# Redesigning a helical minibinder against a polyketide cyclase-like protein

One loop tyrosine stands out in the target's binding site. It is the only tyrosine there, it lies in a run of alanine, proline and glycine, and it offers a binder both an aromatic face and a polar group. The target is a polyketide cyclase / dehydrase and lipid transport protein from Pseudonocardia, and the binder is a 90-residue minibinder. Every structure and every outcome below is computed, not measured: binding is predicted in silico, from a model's own scoring of the interface.

Target sequence: MTARAAGTPAYMGDDFEDRILLTIGPDAAFTYLSDVQNLPGHFAALRDARLVASDRVEVTADVGGTRVEGEAWLHLDNAARRMTWGAPGPGDYRGELTVHDAGPGSEVVVRLHTEQAGGVDVQQGLRDSLQLIGERLGQA

Starting binder sequence: SRPKKFLEYLKNIDIDEEDDDRSYVFPLIQALPGLLSYLKKKGLGEDEEMLEIIEEYIKKMGELLKKNEKKAKELYNAFKDFIEEYKKEQ

Structure prediction before any mutation:
């Protein structure tokens, strides 16, 4: 990873953000999106998701014919309509979903932080997930 | 060729070694659909050789995510490096 040359905007950051406007209100949107059982509705790789502790989610996925299980931590702040998640251990992966009031509807903002370069796959996945959310909840 | 060498690398990954570290499994599961969507939009899955590489990658990633997260992370990075080099040659 070379240092960025002066005057060239080529830095591919380890932070990603995207958003979508929904026709439903912010409380209804956050209630749906913070329900762990709804994660497969907007993470296309996931088969199932369930809480296994108050702050821990177990997910399963079918990858290349192999059933894979993974765990993530999860924190909900209902007053702020904010959900954060990440992987256990030393990796620097975390995500945040926030739902804002947007008149009669709402706005969902998702931010991801990852150690990995190659952000086009992460950015595309973020857009794809928000599009699934929009299809499910009614994009404005 | 670089694609043939990468396919041989994929086929020769030792999937029988296990580790107990689960710290990268969730991020790598979550990243896979975006990577595949990106490759599809760039037309990289239309070449038969490239499709074979993608299919072997997905198979090995599943096997490694189940058993050996460190190797799964290494494979993820190796595949992204391969894709970047492949794009430069197009």

The tyrosine is Y93 of the target. Near it, strand residues V59, A61, V63, V68 and A72 form a largely nonpolar surface, while E115, Q116, D121, Q124 and D128 supply a polar and partly acidic one. The binder approaches mainly with its helix 2, supported by helices 3 and 4. Each mutant below is compared with the working design, meaning the best design so far, which at first is the starting binder.

## 1. Mutant F26->K, Q30->E

Bottom line on F26->K with Q30->E: much poorer predicted binding. The working design stays as it is. Both residues are in the binder's helix 2. F26 packs against target V59, A72 and Y93, while Q30 rests on F43 and hydrogen-bonds to Y93. The mutant has no reliably placed interface, so its new contacts cannot be read. A charged lysine probably suits the nonpolar surroundings of F26 badly, but the two mutations are not separated.

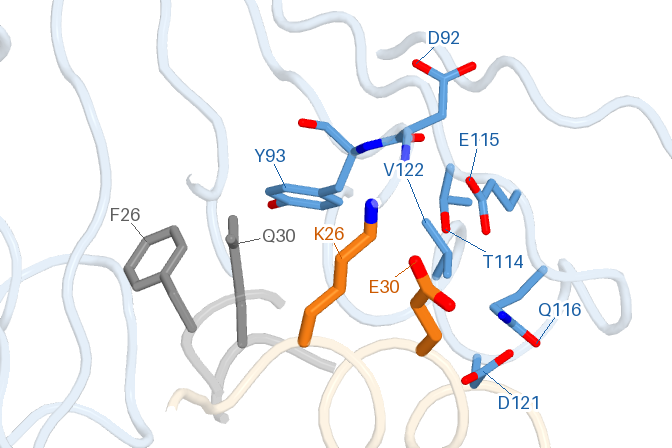
Close-up of F26->K and Q30->E laid onto the earlier pose, with the old side chains gray, the new ones orange and target residues, including Y93, D121 and V122, blue. Here and below, any dashes link polar atoms that lie close in one sampled model; the discussion ignores those that don't recur across predictions.

## 2. Mutant L32->M, G34->T, Y38->S, K80->V

The verdict on L32->M, G34->T, Y38->S and K80->V together is reduced predicted binding, and the mutant is set aside. In helix 2, M32 keeps only a faint contact with target V63, and S38 loses the packing of Y38 on V120. T34 gains contacts with V120, D121 and G125. In helix 4, K80 gives up its salt bridge with D121 and its hydrogen bonds to the backbone of A117 and G118; V80 packs on G118 and G119 instead. An uncharged valine cannot pair with the acidic D121, which may contribute to the loss, though four mutations share it.

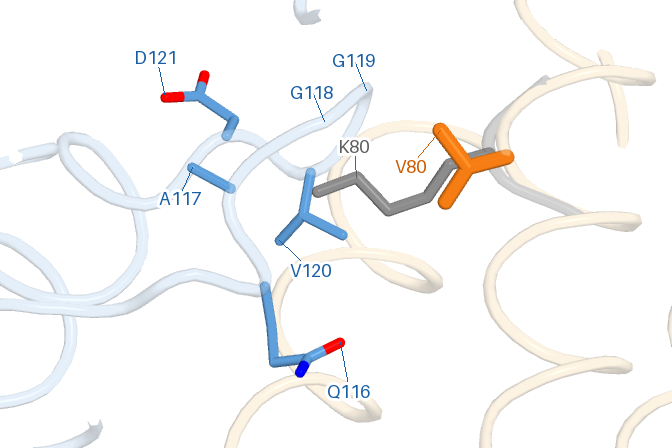
Close-up of K80->V, with target residues Q116 to D121 drawn.

## 3. Mutant I58->S, G62->S

Mutation: I58->S, G62->S; predicted binding call: far weaker than the working design, which is retained. Both positions are in the binder's helix 3. I58 packs on target V63, and G62 lies lightly against V63, T66 and V68. The model does not settle on a trustworthy arrangement for the mutant. Serine is more polar than isoleucine and probably a weaker partner for V63, but the pair leaves open how much each mutation contributes.

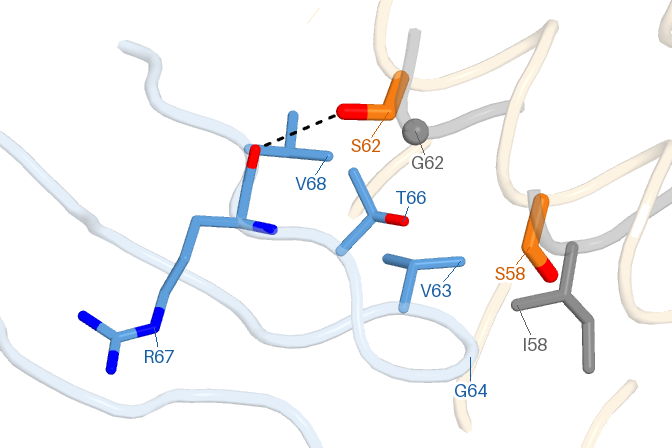
Close-up of I58->S and G62->S, with target residues V63, G64, T66, R67 and V68 drawn.

## 4. Mutant S23->M, K59->N

Were the binder to take on S23->M and K59->N, the predicted result would be a large loss of binding. The working design is unchanged. S23, in the loop before helix 2, packs on target G89. K59, in helix 3, makes only slight contact with G64. Neither new side chain can be placed with confidence, and such modest original contacts do not explain so large a fall.

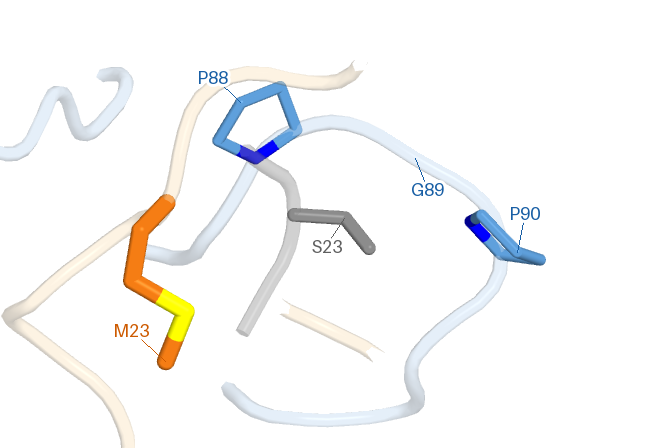
Close-up of S23->M laid onto the earlier pose, with target residues P88, G89 and P90 drawn.

## 5. Mutant S23->N, F26->I, L35->P, N77->D

Bottom line on S23->N, F26->I, L35->P and N77->D: much poorer predicted binding, so none is carried forward. S23 sits on target G89, F26 on V59, A72 and Y93, and L35, further along helix 2, on D121. N77 in helix 4 only grazes Q116. The mutant's contacts are again too uncertain to interpret. Isoleucine is smaller than phenylalanine and lacks its aromatic ring, a plausible handicap beside Y93, but the four mutations cannot be told apart.

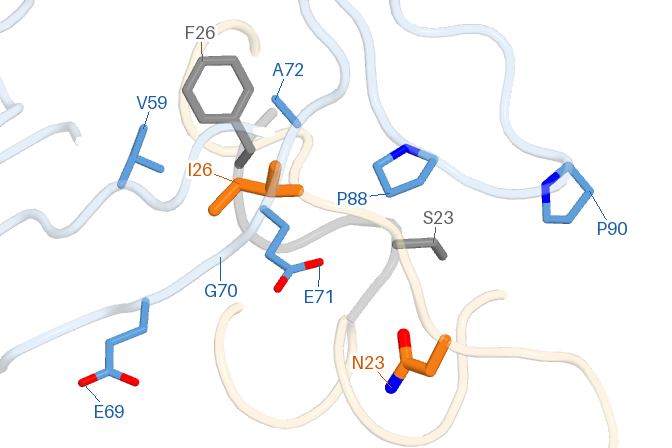
Close-up of F26->I and S23->N, with target residues including V59, A72, P88 and P90 drawn.

## 6. Mutant A31->L

The verdict on A31->L is improved predicted binding, and L31 enters the working design. A31, in helix 2, has only a marginal contact with target D121. L31 packs on Y93, Q116 and V122. Elsewhere, F26 gains a contact with W85 and Y38 gains one with Q124. The likely reason is size: leucine offers a larger nonpolar surface than alanine. As the only mutation made, it accounts for the whole predicted gain.

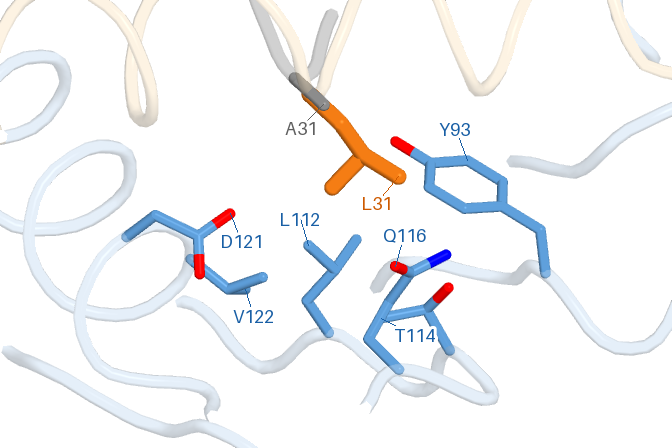
Close-up of A31->L, with target residues Y93, L112, T114, Q116, D121 and V122 drawn.

## 7. Mutant Q30->F

Mutation: Q30->F; predicted binding call: far weaker than the working design, which keeps Q30. In helix 2, Q30 packs on target F43 and Y93 and hydrogen-bonds to Y93. F30 still packs on both aromatics but loses the hydrogen bond, while K80 gains a contact with G118. One lost hydrogen bond seems too little to explain a drop of this size, and the other contacts do not supply the rest.

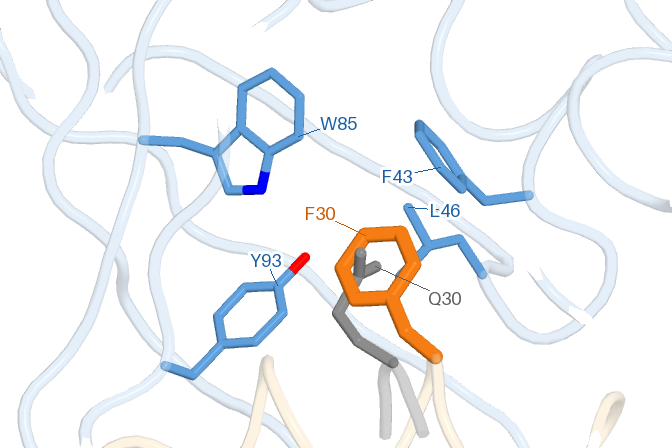
Close-up of Q30->F, with target residues F43, L46, W85 and Y93 drawn.

## 8. Mutant F26->I, E63->Q

Were the binder to take on F26->I and E63->Q, the predicted result would be a large loss of binding. Neither is kept. F26 packs on target V59, A72, W85 and Y93, whereas I26 holds no lasting contact with the target. Residue 63, in helix 3, merely brushes T66 in either form. I29 also loses V68, L31 loses Q116 and Y38 loses Q124. The smaller, non-aromatic isoleucine is the likelier source of trouble, although E63->Q is not tested alone.

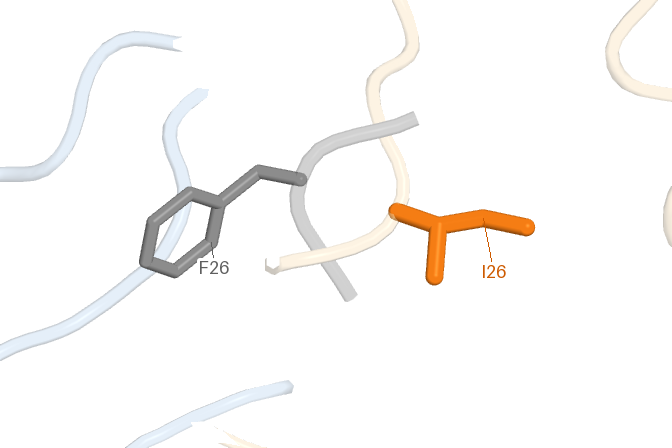
Close-up of F26->I, with the old binder laid onto the new pose and no target residue close enough to be drawn.

## 9. Mutant Q30->F, P33->G, I58->L, E69->P

Bottom line on Q30->F, P33->G, I58->L and E69->P: improved predicted binding, and all four enter the working design. F30 packs on target F43 and L46, without the contacts Q30 makes with Y93. G33, also in helix 2, has little of P33's packing on A45. L58 in helix 3 lies lightly against V63 and G64, and residue 69 in helix 4 has no lasting target contact before or after. V25 gains G70 and F26 gains E71, while L31 loses V122. These mixed changes do not explain the gain. F30 is predicted to be harmful alone in the preceding working design, so its effect appears to depend on its companions, but which of them matters is unresolved.

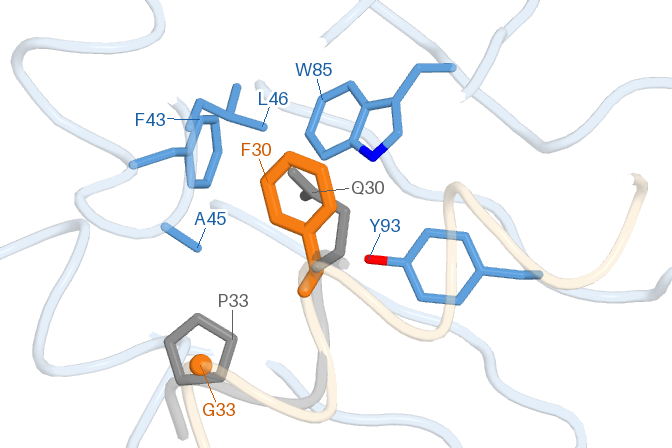
Close-up of Q30->F and P33->G, with target residues F43, A45, L46, W85 and Y93 drawn.

## 10. Mutant F30->M, K66->Y

The verdict on F30->M with K66->Y is improved predicted binding, and both are carried forward. In helix 2, M30 keeps the packing of F30 on target F43 and L46 and adds Y93. In helix 3, Y66 packs on T66, as K66 does. L31 also gains a contact with Y93. Methionine keeps this position nonpolar, which plausibly suits F43, L46 and Y93, but the credit belongs to the pair until the mutations are separated.

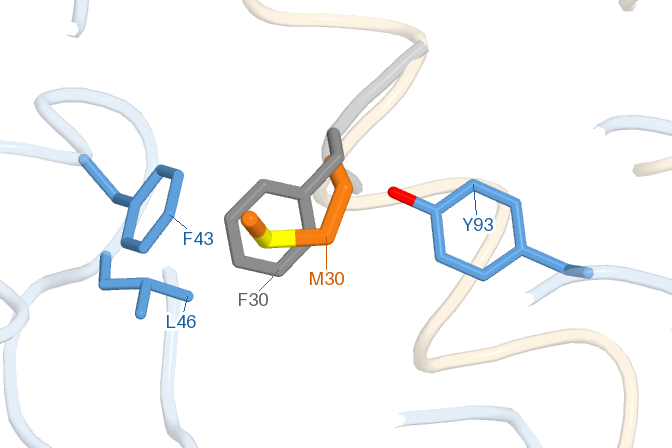
Close-up of F30->M, with target residues F43, L46 and Y93 drawn.

## 11. Mutant G62->K

Mutation: G62->K; predicted binding call: far weaker than the working design, which retains G62. This helix 3 glycine sits close to target V63, T66 and V68 but touches them only slightly. With lysine, the model gives no dependable placement. Lysine is both large and charged, and probably fits poorly beside the two valines. Here the mutation stands alone, so the predicted loss is its own.

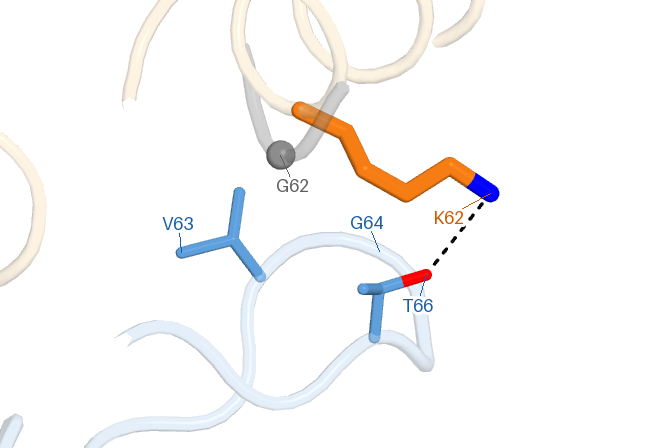
Close-up of G62->K, with target residues V63, G64 and T66 drawn.

## 12. Mutant F26->I, M30->F, L31->G, K80->M

Were the binder to take on F26->I, M30->F, L31->G and K80->M, the predicted result would be a loss of binding. The working design stands. I26 retains target V59, E71, A72 and Y93 and gains G70, but loses W85 and G86. F30 leaves F43, L46 and Y93 for L112, V122, G125 and L126. G31 gives up Y93 and V122, keeping only a slight contact with D121. M80 packs on G118 but loses K80's salt bridge with D121. P27 loses A87, and both L35 and Y38 lose D121. Glycine has no side chain to replace leucine's nonpolar contacts, a likely part of the loss, though not a separable one.

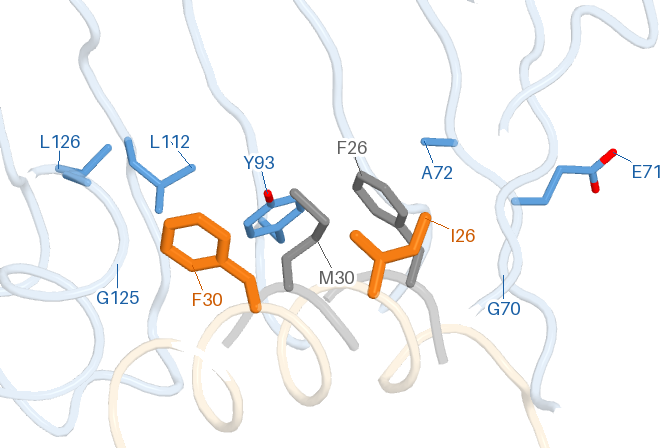
Close-up of F26->I and M30->F, with target residues including A72, Y93, L112 and L126 drawn.

## 13. Mutant P27->M

Bottom line on P27->M: predicted binding essentially unaffected, so the working design keeps P27. At this helix 2 position, P27 packs on target A87 and Y93, while M27 keeps only Y93. F26 picks up A87 and Y24 gains P90, but K73 loses its salt bridge with E115. Both side chains at position 27 are nonpolar, which may be why the exchange is tolerated.

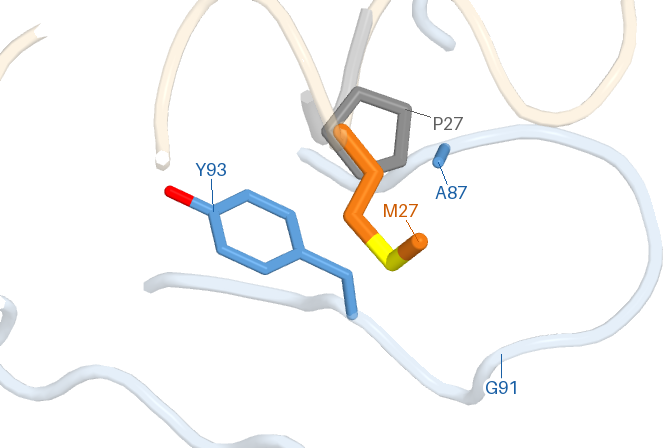
Close-up of P27->M, with target residues A87, G91 and Y93 drawn.

## 14. Mutant L65->V

The verdict on L65->V is reduced predicted binding, and L65 stays. In helix 3, L65 packs on target V63 and V68; V65 reaches only V68. R22 also loses its hydrogen bond to the backbone of E69, and Y66 loses its packing on T66. Valine is smaller than leucine, which probably explains the lost contact with V63. This single mutation suggests that even a modest reduction in size matters here.

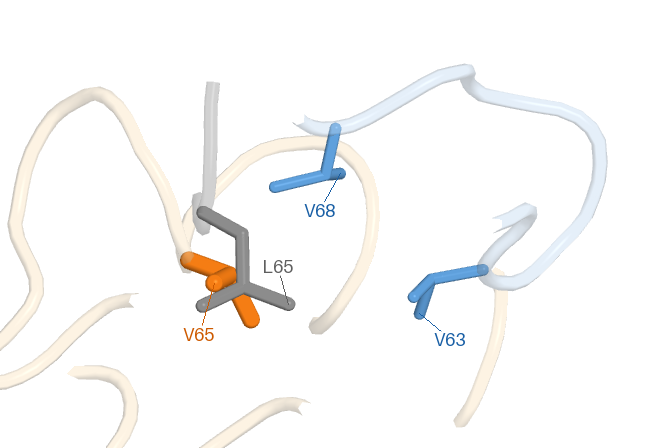
Close-up of L65->V, with target residues V63 and V68 drawn.

## 15. Mutant E18->V, M30->F, Y66->K, N77->D

Mutation: E18->V, M30->F, Y66->K, N77->D; predicted binding call: weaker than the working design, which is kept. F30 holds target F43 and L46 but loses Y93. K66 still packs on T66 and adds a hydrogen bond to the backbone of R67. D77 loses N77's hydrogen bond to Q116, and loop residue 18 has no steady contact in either form. S23 gains P88, Y24 gains P90 and F26 gains A87, while K73 loses its salt bridge with E115. The result agrees with the earlier gain from M30 and Y66 together, but the other two mutations prevent a firm attribution.

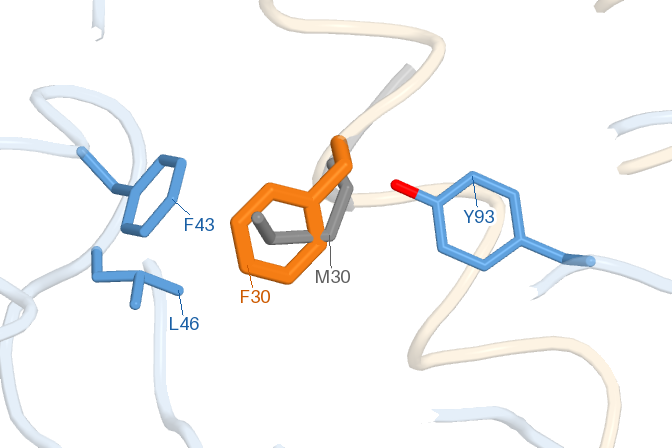
Close-up of M30->F, with target residues F43, L46 and Y93 drawn.

## 16. Mutant I29->N

Were the binder to take on I29->N, the predicted result would be a large loss of binding. I29 therefore remains. This helix 2 residue packs on target A61 and V68, in the nonpolar part of the site. N29 cannot be placed reliably. Asparagine is polar and probably a poor match for alanine and valine. No other mutation is present to share the blame.

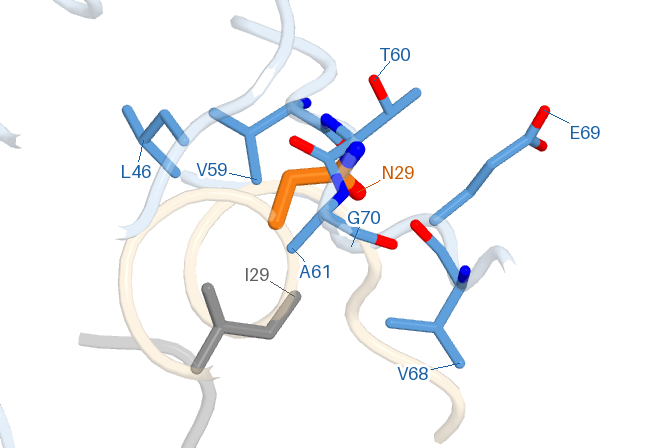
Close-up of I29->N laid onto the earlier pose, with target residues including V59, A61 and V68 drawn.

## 17. Mutant N77->E

Bottom line on N77->E: predicted binding about the same, so N77 is left in place. In helix 4, N77 hydrogen-bonds to target Q116, whereas E77 has only light contact with Q116 and A117. K73 exchanges its salt bridge with E115 for packing on Q116, L31 also gains Q116, and K80 gains a hydrogen bond to the backbone of A117. These gains may offset the losses.

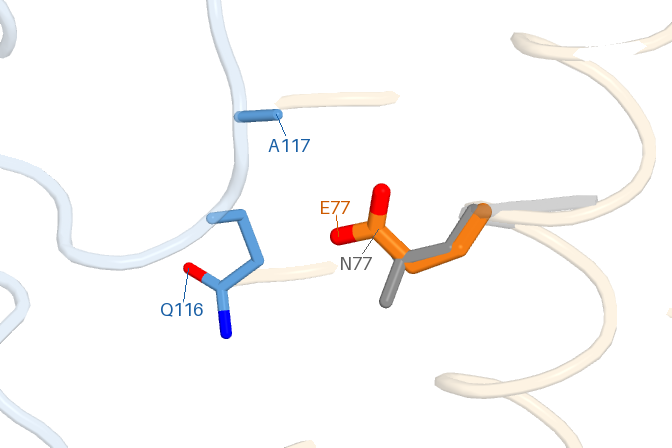
Close-up of N77->E, with target residues Q116 and A117 drawn.

## 18. Mutant R22->H, L65->K

The verdict on R22->H with L65->K is strongly reduced predicted binding, and the working design is unchanged. R22, in the loop before helix 2, hydrogen-bonds to the backbone of target E69, while L65 packs on V63 and V68. Neither replacement has a dependable position. Lysine's charge is probably unwelcome beside two valines, but the contribution of R22->H remains unknown.

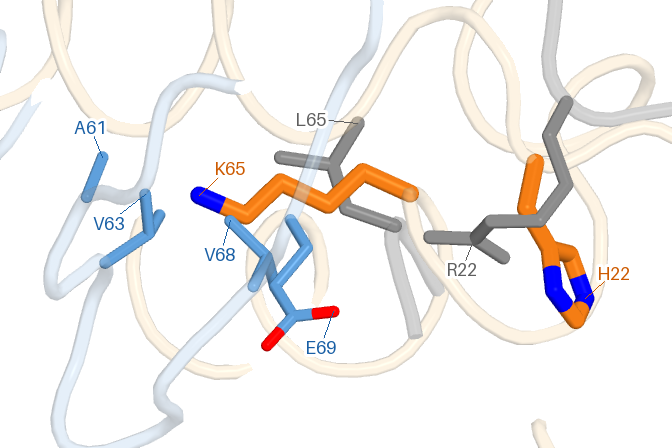
Close-up of R22->H and L65->K laid onto the earlier pose, with target residues A61, V63, V68 and E69 drawn.

## The final design

The best design overall is the mutant of section 10, which differs from the starting binder by Q30->M, A31->L, P33->G, I58->L, K66->Y and E69->P. Its predicted binding is far better than that of the start, and its interface is modelled with confidence.

Final binder sequence: SRPKKFLEYLKNIDIDEEDDDRSYVFPLIMLLGGLLSYLKKKGLGEDEEMLEIIEEYLKKMGELLYKNPKKAKELYNAFKDFIEEYKKEQ

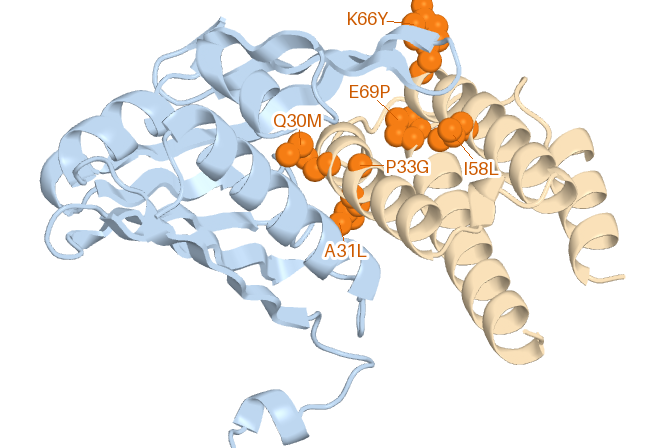
The whole final complex, with the target pale blue, the binder pale orange and the side chains that differ from the start shown as orange spheres.

## What this target wants from a binder

The predictions favor a nonpolar helix 2 face against the target's strands and Y93. Position 26 favors phenylalanine: lysine and isoleucine appear there only in losing mutants, though always with other mutations. Position 29 favors isoleucine, since asparagine alone is strongly unfavorable. Position 31 favors leucine, whose gain over alanine is isolated. Position 30 depends on context: phenylalanine is harmful alone yet present in a winning group, and methionine improves on it alongside Y66.

In helix 3, position 65 favors leucine. Valine alone is worse, and lysine belongs to a strongly losing pair. Position 62 favors glycine, as lysine alone is very unfavorable and serine falls within another losing pair. Position 58 probably needs a nonpolar residue, isoleucine or leucine.

At the acidic edge, a positive charge at position 80 appears useful opposite D121, because valine and methionine occur there only in losing groups. Positions 27 and 77 are more forgiving, tolerating methionine and glutamate respectively, although aspartate at 77 occurs only in losing groups. The loop serine at 23 is best left alone for now: its replacements appear only in losing groups, without a clear reason.

Above all, the predictions advise against placing polar or charged side chains opposite A61, V63 and V68, and against shrinking the nonpolar residues that already fill this surface.